A minibinder against a Qipengyuania lysozyme inhibitor

The chemical problem at this site was to cover aromatic and aliphatic side chains on a set of β-strands while accommodating the arginines, aspartate, glutamine and threonine-bearing loop around them. Burying the first group is generally favourable, whereas the second needs partners in exchange for the water it loses. The target was the membrane-bound lysozyme inhibitor of c-type lysozyme from Qipengyuania, and the binder was a helical protein of 83 residues. All structures and outcomes described here were computed, and none came from an experiment.

Target sequence: MRLPLAILGLIGLSAIAAPAQATGGFLCKTATGPQIEIALGFGHVPGAPLVGHRLRVDGKLIASHAPQWWLDDKEMRLELTSPDAMKSLLVMRTKRVGYYYDGQVEYDGRTRWVRCKGS

Starting binder: NNFDEDEFLEGLKDYKTPDSQKELVKTLLKELVDVLREIESKGSASEEDKQDVRDGIFMITEAMKRFGISEEEFEELLEEAAA

Folding the sequences together gives this model.
């Protein structure tokens, strides 16, 4: 819907648009071992497509491709591969626990507890 | 480091079924076993490794207290985690 902007005498104040649906963000962190941080962006609502991801291990950005993911009100899952998709790097499976998604991340042959928070 | 003890403890109240409680403890046990095996494999523990062991023990201990996991249940979970 188009608004005629030039009509209002309070143009500077009247241009406050209601936000469109915001991209859903999560930050997942392990508690122990190498510090694994996963930032995820899902478009608009739970169950929306994954629109961004970032993997950091001990503060270093690790290049990855995200061929599989899932988010709903009960669980969040993710698989990351090498950029050429030839090698699995990380598998995360979490379930909703209160305001978090908690579960397991498998990385480099090790399983760690992971907590994801909405951001 | 990323670990927040108070946030972990607060979150324990949301683990409401026995299955979810045991699964958490088993996950934490598997994590600790993996750290200990890596320390053994490389023959030394860094300061980060030592902190990881302390944090792992803290999480397991507090979860077991909160959930009331018996010694028998703990031994079963440990065997599963170490398999």

In the starting model, binder Phe8, Leu24, Thr27 and Leu28 gathered around target Trp113. Binder Tyr15 reached from a loop to target Val97 and Asp102, while the acidic residues Glu31, Asp34 and Glu38 of helix 2 lay along the target strand from Arg110 to Trp113. Each candidate was compared with the parent, meaning the best design up to that point.

The p.Asn2Pro+p.Glu7Asp+p.Glu31Ala variant showed poorer predicted binding and was set aside. Binder Glu31 had hydrogen-bonded to target Thr32 and the Trp113 backbone, whereas alanine only grazed Thr111 and Arg112. Proline gave up the contact with target Lys29, and the shorter Asp7 kept its salt bridge to target Lys117 but no longer lay against Tyr100. The lost hydrogen bonds were a plausible cause, although the mutations were not separated.

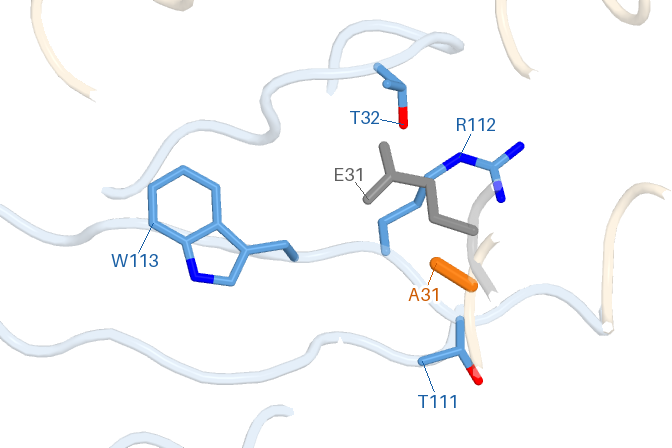
The p.Glu31Ala site, with the old side chain in gray, the new one in orange, and target Thr32, Thr111, Arg112 and Trp113 in blue. Each close-up shows one of several predicted models, with close polar atoms joined by dashes; the description keeps to bonds found in a majority of the models.

The binder bearing p.Tyr15Thr was predicted to hold the target far less well than the parent. The tyrosine had rested against target Val97 and Asp102 and hydrogen-bonded to the latter. The candidate could not be placed reliably, but threonine was presumably too short to deliver its hydroxyl to the same spot.

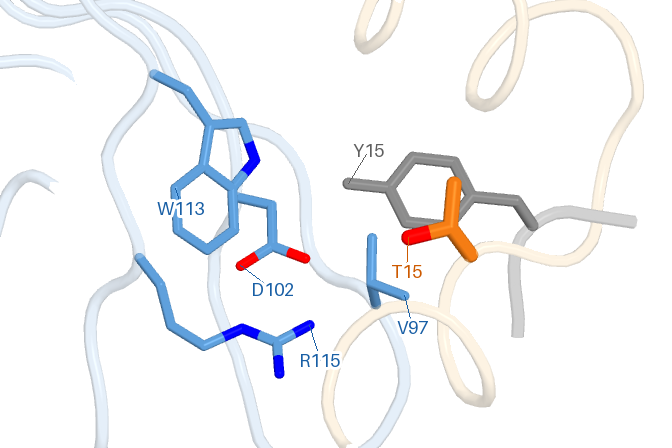
The p.Tyr15Thr site with target Val97, Asp102, Trp113 and Arg115.

In the model, binding after p.Tyr15Phe fell far below that of the parent, and no dependable pose emerged. Phenylalanine retained the ring and lacked only the hydroxyl, which suggested that the hydrogen bond to target Asp102 was a major part of the tyrosine's contribution.

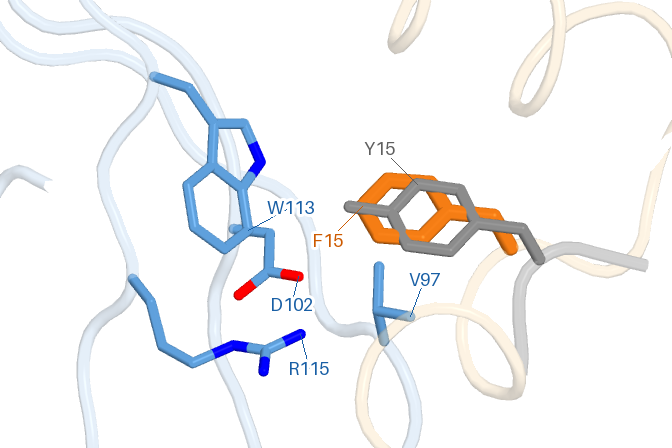
The p.Tyr15Phe variant laid onto the parent's pose, with target Val97, Asp102, Trp113 and Arg115.

The p.Glu31Lys variant showed much poorer computed binding, and its position on the target was uncertain. Lysine could not accept hydrogen bonds from target Thr32 and the Trp113 backbone as a carboxylate could, and its positive charge was probably unwelcome beside target Arg112.

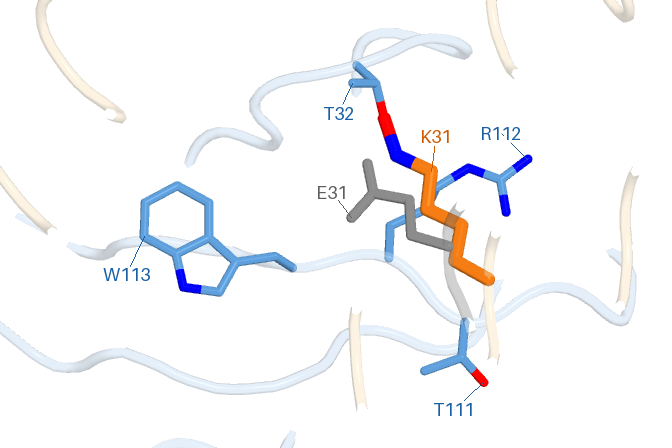
The p.Glu31Lys site with target Thr32, Thr111, Arg112 and Trp113.

The binder carrying p.Asn2Trp was predicted to grip the target better than the parent, and it became the new parent. Asparagine, in the binder's N-terminal loop, had touched only target Lys29. Tryptophan kept that contact, spread over target Ala31, Gln35 and Ile36, and hydrogen-bonded to the Thr30 backbone. Broader coverage of this edge of the site probably accounted for the gain.

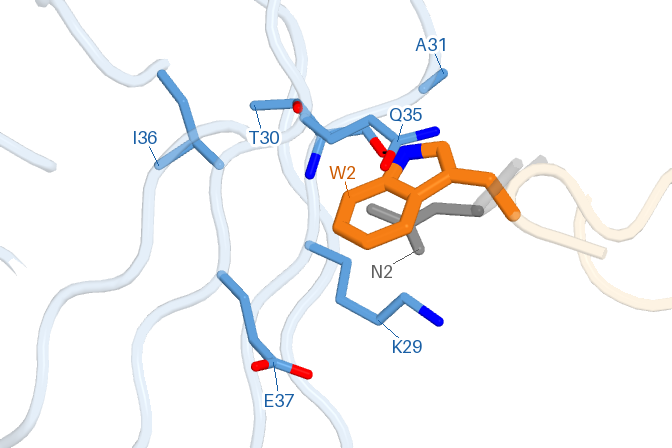
The p.Asn2Trp site with target Lys29, Thr30, Ala31, Gln35 and Ile36.

Modelled binding after p.Trp2Leu+p.Glu23Trp+p.Thr27Tyr dropped steeply relative to the parent. Besides removing the indole at binder position 2, this put large aromatics on helix 2, where Glu23 had brushed target Gln104 and Thr27 had hydrogen-bonded to it while touching target Trp113. Crowding was conceivable, but there was no trustworthy pose and no way to apportion the loss.

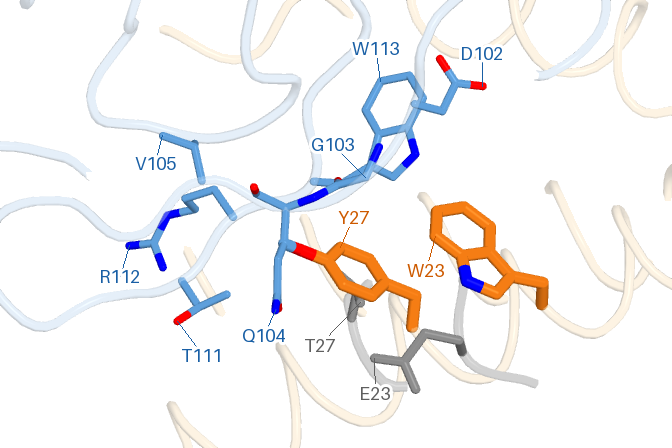
The p.Thr27Tyr and p.Glu23Trp sites with target Asp102, Gln104, Thr111 and Trp113.

The p.Gly11Ala variant showed better predicted binding and was carried forward. Glycine, in helix 1, had made only glancing contact with the target, and alanine likewise just brushed Trp113 and Arg115. Elsewhere, binder Asp14 gained contact with target Tyr100 and a salt bridge to Arg115, and binder Lys30 settled against target Thr111. Against that, binder Trp2 lost its Thr30 hydrogen bond and Ile36 contact on the target, and binder Glu7 left Tyr100. Alanine favours helices much more than glycine does, so a steadier helix 1 may have been the benefit.

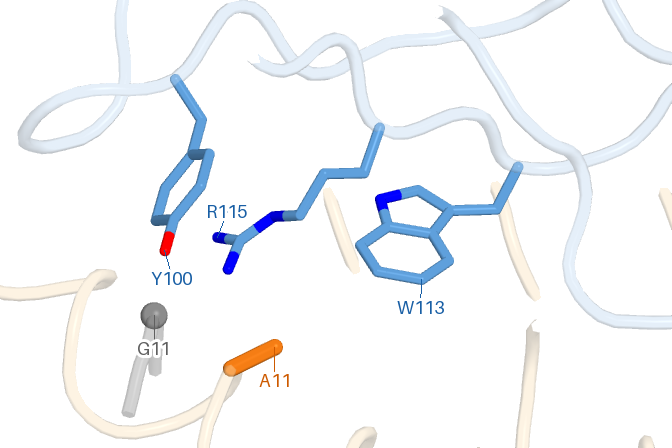
The p.Gly11Ala site with target Tyr100, Trp113 and Arg115.

With p.Leu24Phe, the binder was expected to stick far worse than the parent. This helix 2 position still lay against target Trp113, but binder Leu28 no longer did. Binder Asp34 also lost a hydrogen bond to target Thr111, and binder Met59 came away from target Thr32. The bulkier ring seemed to keep its own contact at the expense of the surrounding fit.

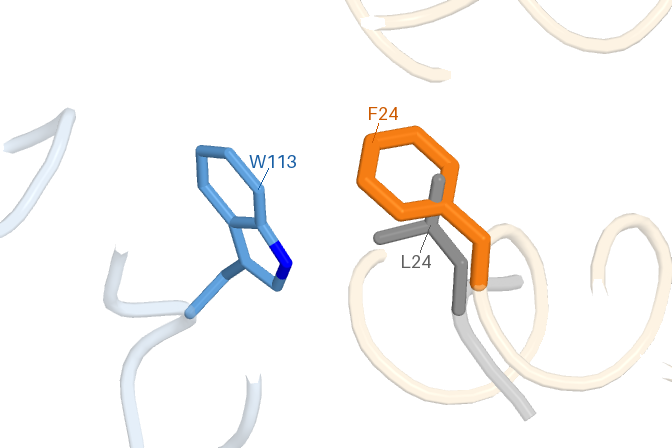
The p.Leu24Phe site with target Trp113.

Computed binding after p.Glu7Gln+p.Val35Leu+p.Gly56Leu moved upward, and this candidate became the parent. Binder Leu35 leaned on target Arg110 as valine had, while positions 7 and 56 had no persistent target contact in either design. Binder Trp2 picked up target Thr32, binder Asp55 lost it, and binder Asp52 lost a salt bridge to Arg110. These contacts did not explain the gain. Replacing a glycine in helix 3 might have stabilised the fold, but no mutation was tested alone.

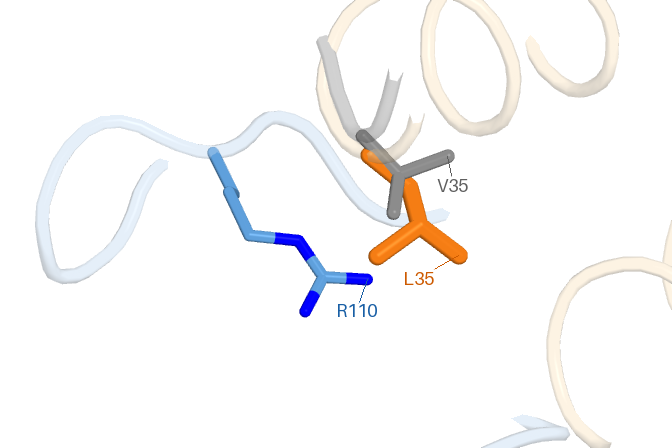
The p.Val35Leu site with target Arg110.

The p.Trp2Asn variant showed essentially unchanged predicted binding, and the parent was retained. Tryptophan had covered target Thr30, Ala31, Thr32 and Gln35, whereas asparagine scarcely reached Ala31, and binder Phe3 lost target Thr32 as well. The indole's earlier advantage apparently depended on background, perhaps because its backbone hydrogen bond had since disappeared.

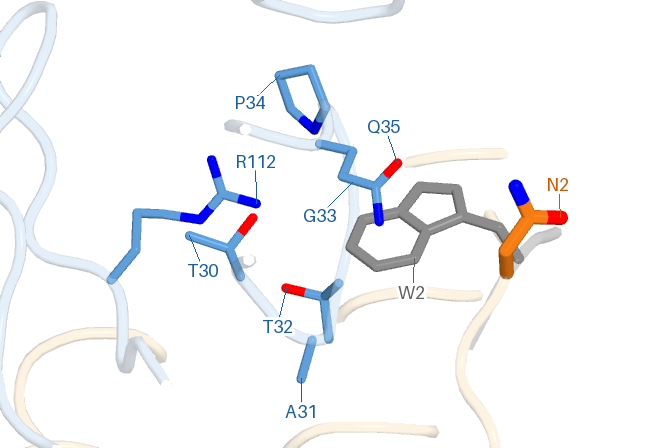
The p.Trp2Asn site with target Thr30, Ala31, Thr32 and Gln35.

The binder bearing p.Ala11Lys+p.Leu35Asp+p.Glu38Met was predicted to bind far more weakly than the parent. New contacts did form, binder Lys11 with target Trp113 and Arg115, and binder Asp35 in a salt bridge with target Arg112. However, target Arg110 lost both the leucine's packing and the glutamate's salt bridge, with methionine hardly touching it. Binder Thr27 also lost its hydrogen bond to target Gln104, and binder Leu28 left Trp113. The new interactions apparently failed to make up for a disturbed helix 2.

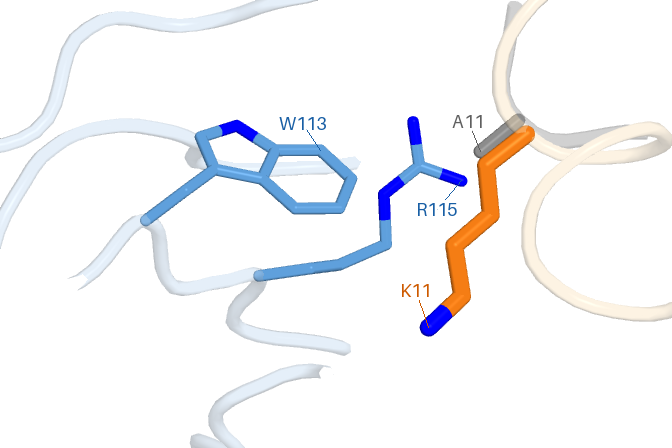
The p.Ala11Lys site with target Trp113 and Arg115.

According to the model, binding after p.Tyr15Gln declined sharply. In this parent, the tyrosine hydrogen-bonded to both target Asp102 and Trp113. Glutamine kept the bond to Asp102 but lost the one to Trp113 and the packing on Val97 and Asp102, and the bond from binder Thr27 to target Gln104 went too. A polar tip without the ring thus seemed insufficient.

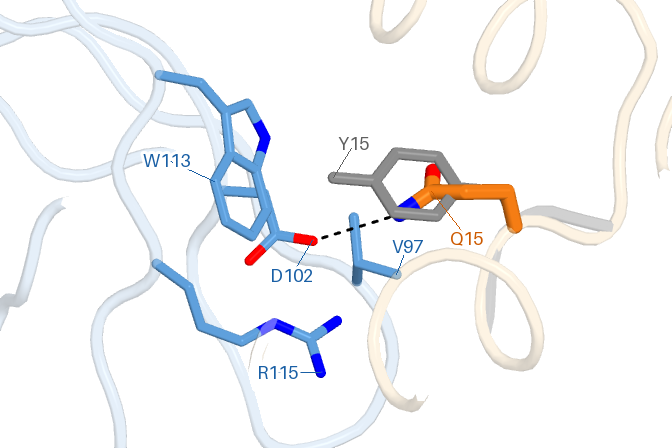
The p.Tyr15Gln site with target Val97, Asp102, Trp113 and Arg115.

The p.Leu28Tyr variant showed far poorer modelled binding and yielded no convincing complex. The leucine had sat against target Trp113, in a cluster that probably had no room for a larger, rigid side chain with a polar end.

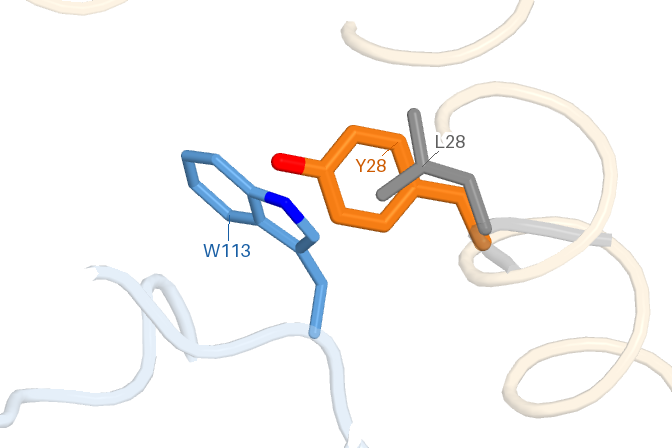
The p.Leu28Tyr variant laid onto the parent's pose, with target Trp113.

The binder carrying p.Tyr15Ile was expected to hold the target much worse than the parent, and its pose was unresolved. Isoleucine offered hydrocarbon for target Val97, but neither a flat ring nor a hydrogen-bonding group for Asp102 and Trp113, consistent with this position needing both.

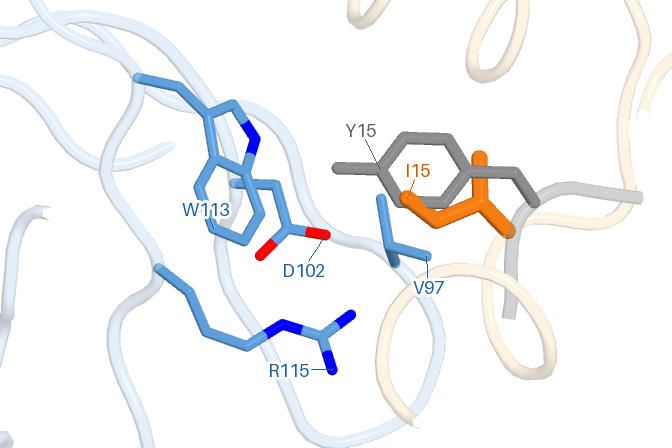
The p.Tyr15Ile site with target Val97, Asp102, Trp113 and Arg115.

Predicted binding after p.Trp2Asn+p.Leu24Phe+p.Leu28Pro moved far below the parent's. Binder Asn2 only skimmed target Gln35. Binder Phe24 still met target Trp113, joined by Met59, but Pro28 and Phe8 did not, and binder Glu31 lost its salt bridge to target Arg112. Proline probably distorted helix 2, although p.Leu24Phe had been very damaging alone in an earlier parent.

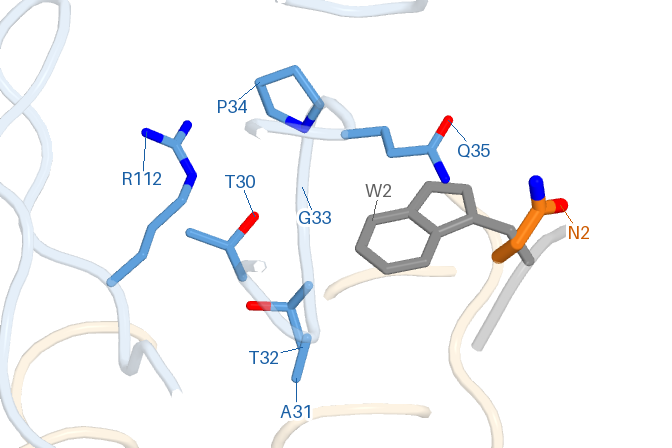
The p.Trp2Asn site in this combination, with target Thr30, Ala31, Thr32 and Gln35.

The p.Leu24Val+p.Lys30Gly+p.Glu31Asp variant showed much weaker computed binding, with no reliable placement. Each mutation cut back a helix 2 side chain that had reached the target: Leu24 to Trp113, Lys30 to Thr111, and Glu31 to Thr32, Arg112 and the Trp113 backbone. Lost reach and lower helix propensity could both have contributed.

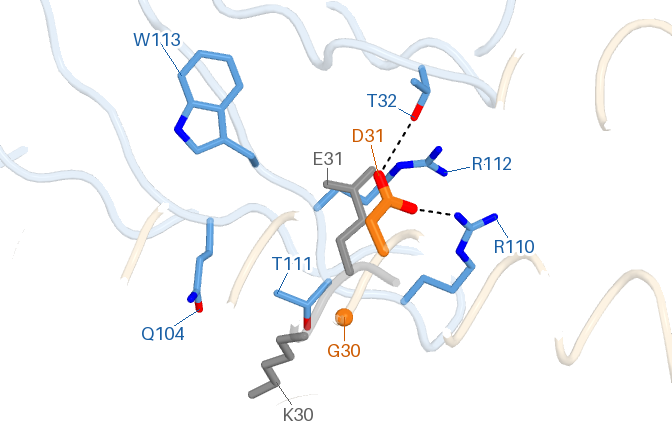
The p.Glu31Asp and p.Lys30Gly sites with target Thr32, Thr111, Arg112 and Trp113.

The binder bearing p.Trp2Val was predicted to stick about as well as the parent, which was kept. Valine retained target Thr32 and Gln35 but gave up Thr30 and Ala31, and binder Phe3 lost Thr32. Extensive coverage of this loop again appeared dispensable in this background.

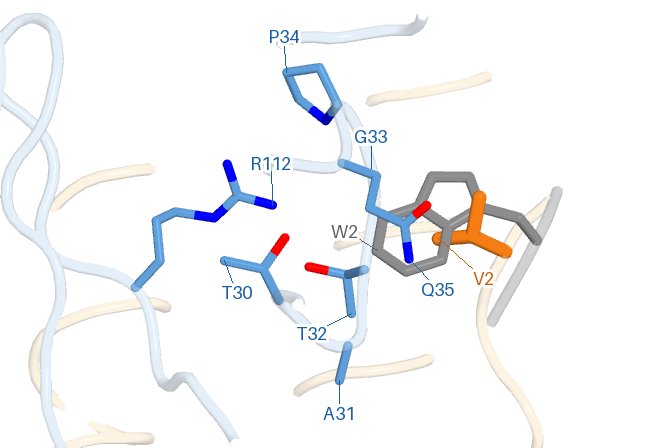
The p.Trp2Val site with target Thr30, Ala31, Thr32 and Gln35.

The best design overall carried p.Asn2Trp+p.Glu7Gln+p.Gly11Ala+p.Val35Leu+p.Gly56Leu. It ranked far above the start in predicted binding, and its interface was modelled with confidence.

Final binder: NWFDEDQFLEALKDYKTPDSQKELVKTLLKELVDLLREIESKGSASEEDKQDVRDLIFMITEAMKRFGISEEEFEELLEEAAA

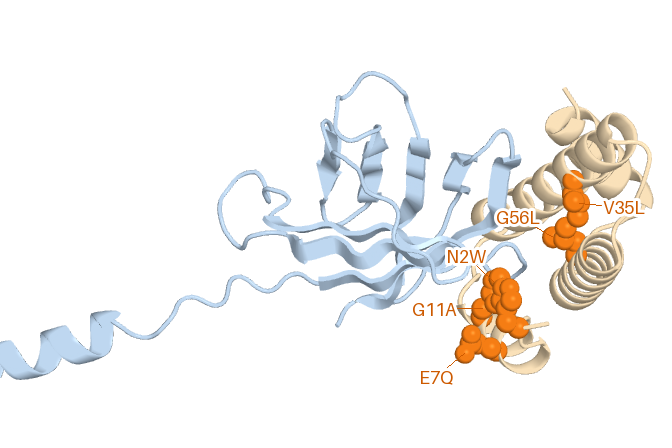
The whole final complex, with the target in pale blue, the binder in pale orange, and side chains that differ from the start as orange spheres.

The predictions favoured a binder that surrounded target Trp113 with Phe8, Leu24, Thr27 and Leu28, with leucine preferred to the aromatics tried at 24 and 28, and with Thr27 also hydrogen-bonding to target Gln104. At binder position 15 they favoured tyrosine, which supplied both a ring for target Val97 and a hydroxyl for Asp102. Along helix 2, the preferred designs kept Glu31 for target Thr32, Arg112 and the Trp113 backbone, Asp34 for target Thr111, and Leu35 and Glu38 for target Arg110, although of these binder positions only 31 was varied alone. Alanine was preferred to glycine at binder position 11, while Gln7, Leu35 and Leu56 were supported only as a group. Position 2 accepted tryptophan, valine or asparagine in the final background. The models argued against replacing binder Tyr15, putting a positive charge at 31, crowding target Trp113, or using combinations that shortened the contact residues of helix 2 or put proline within it.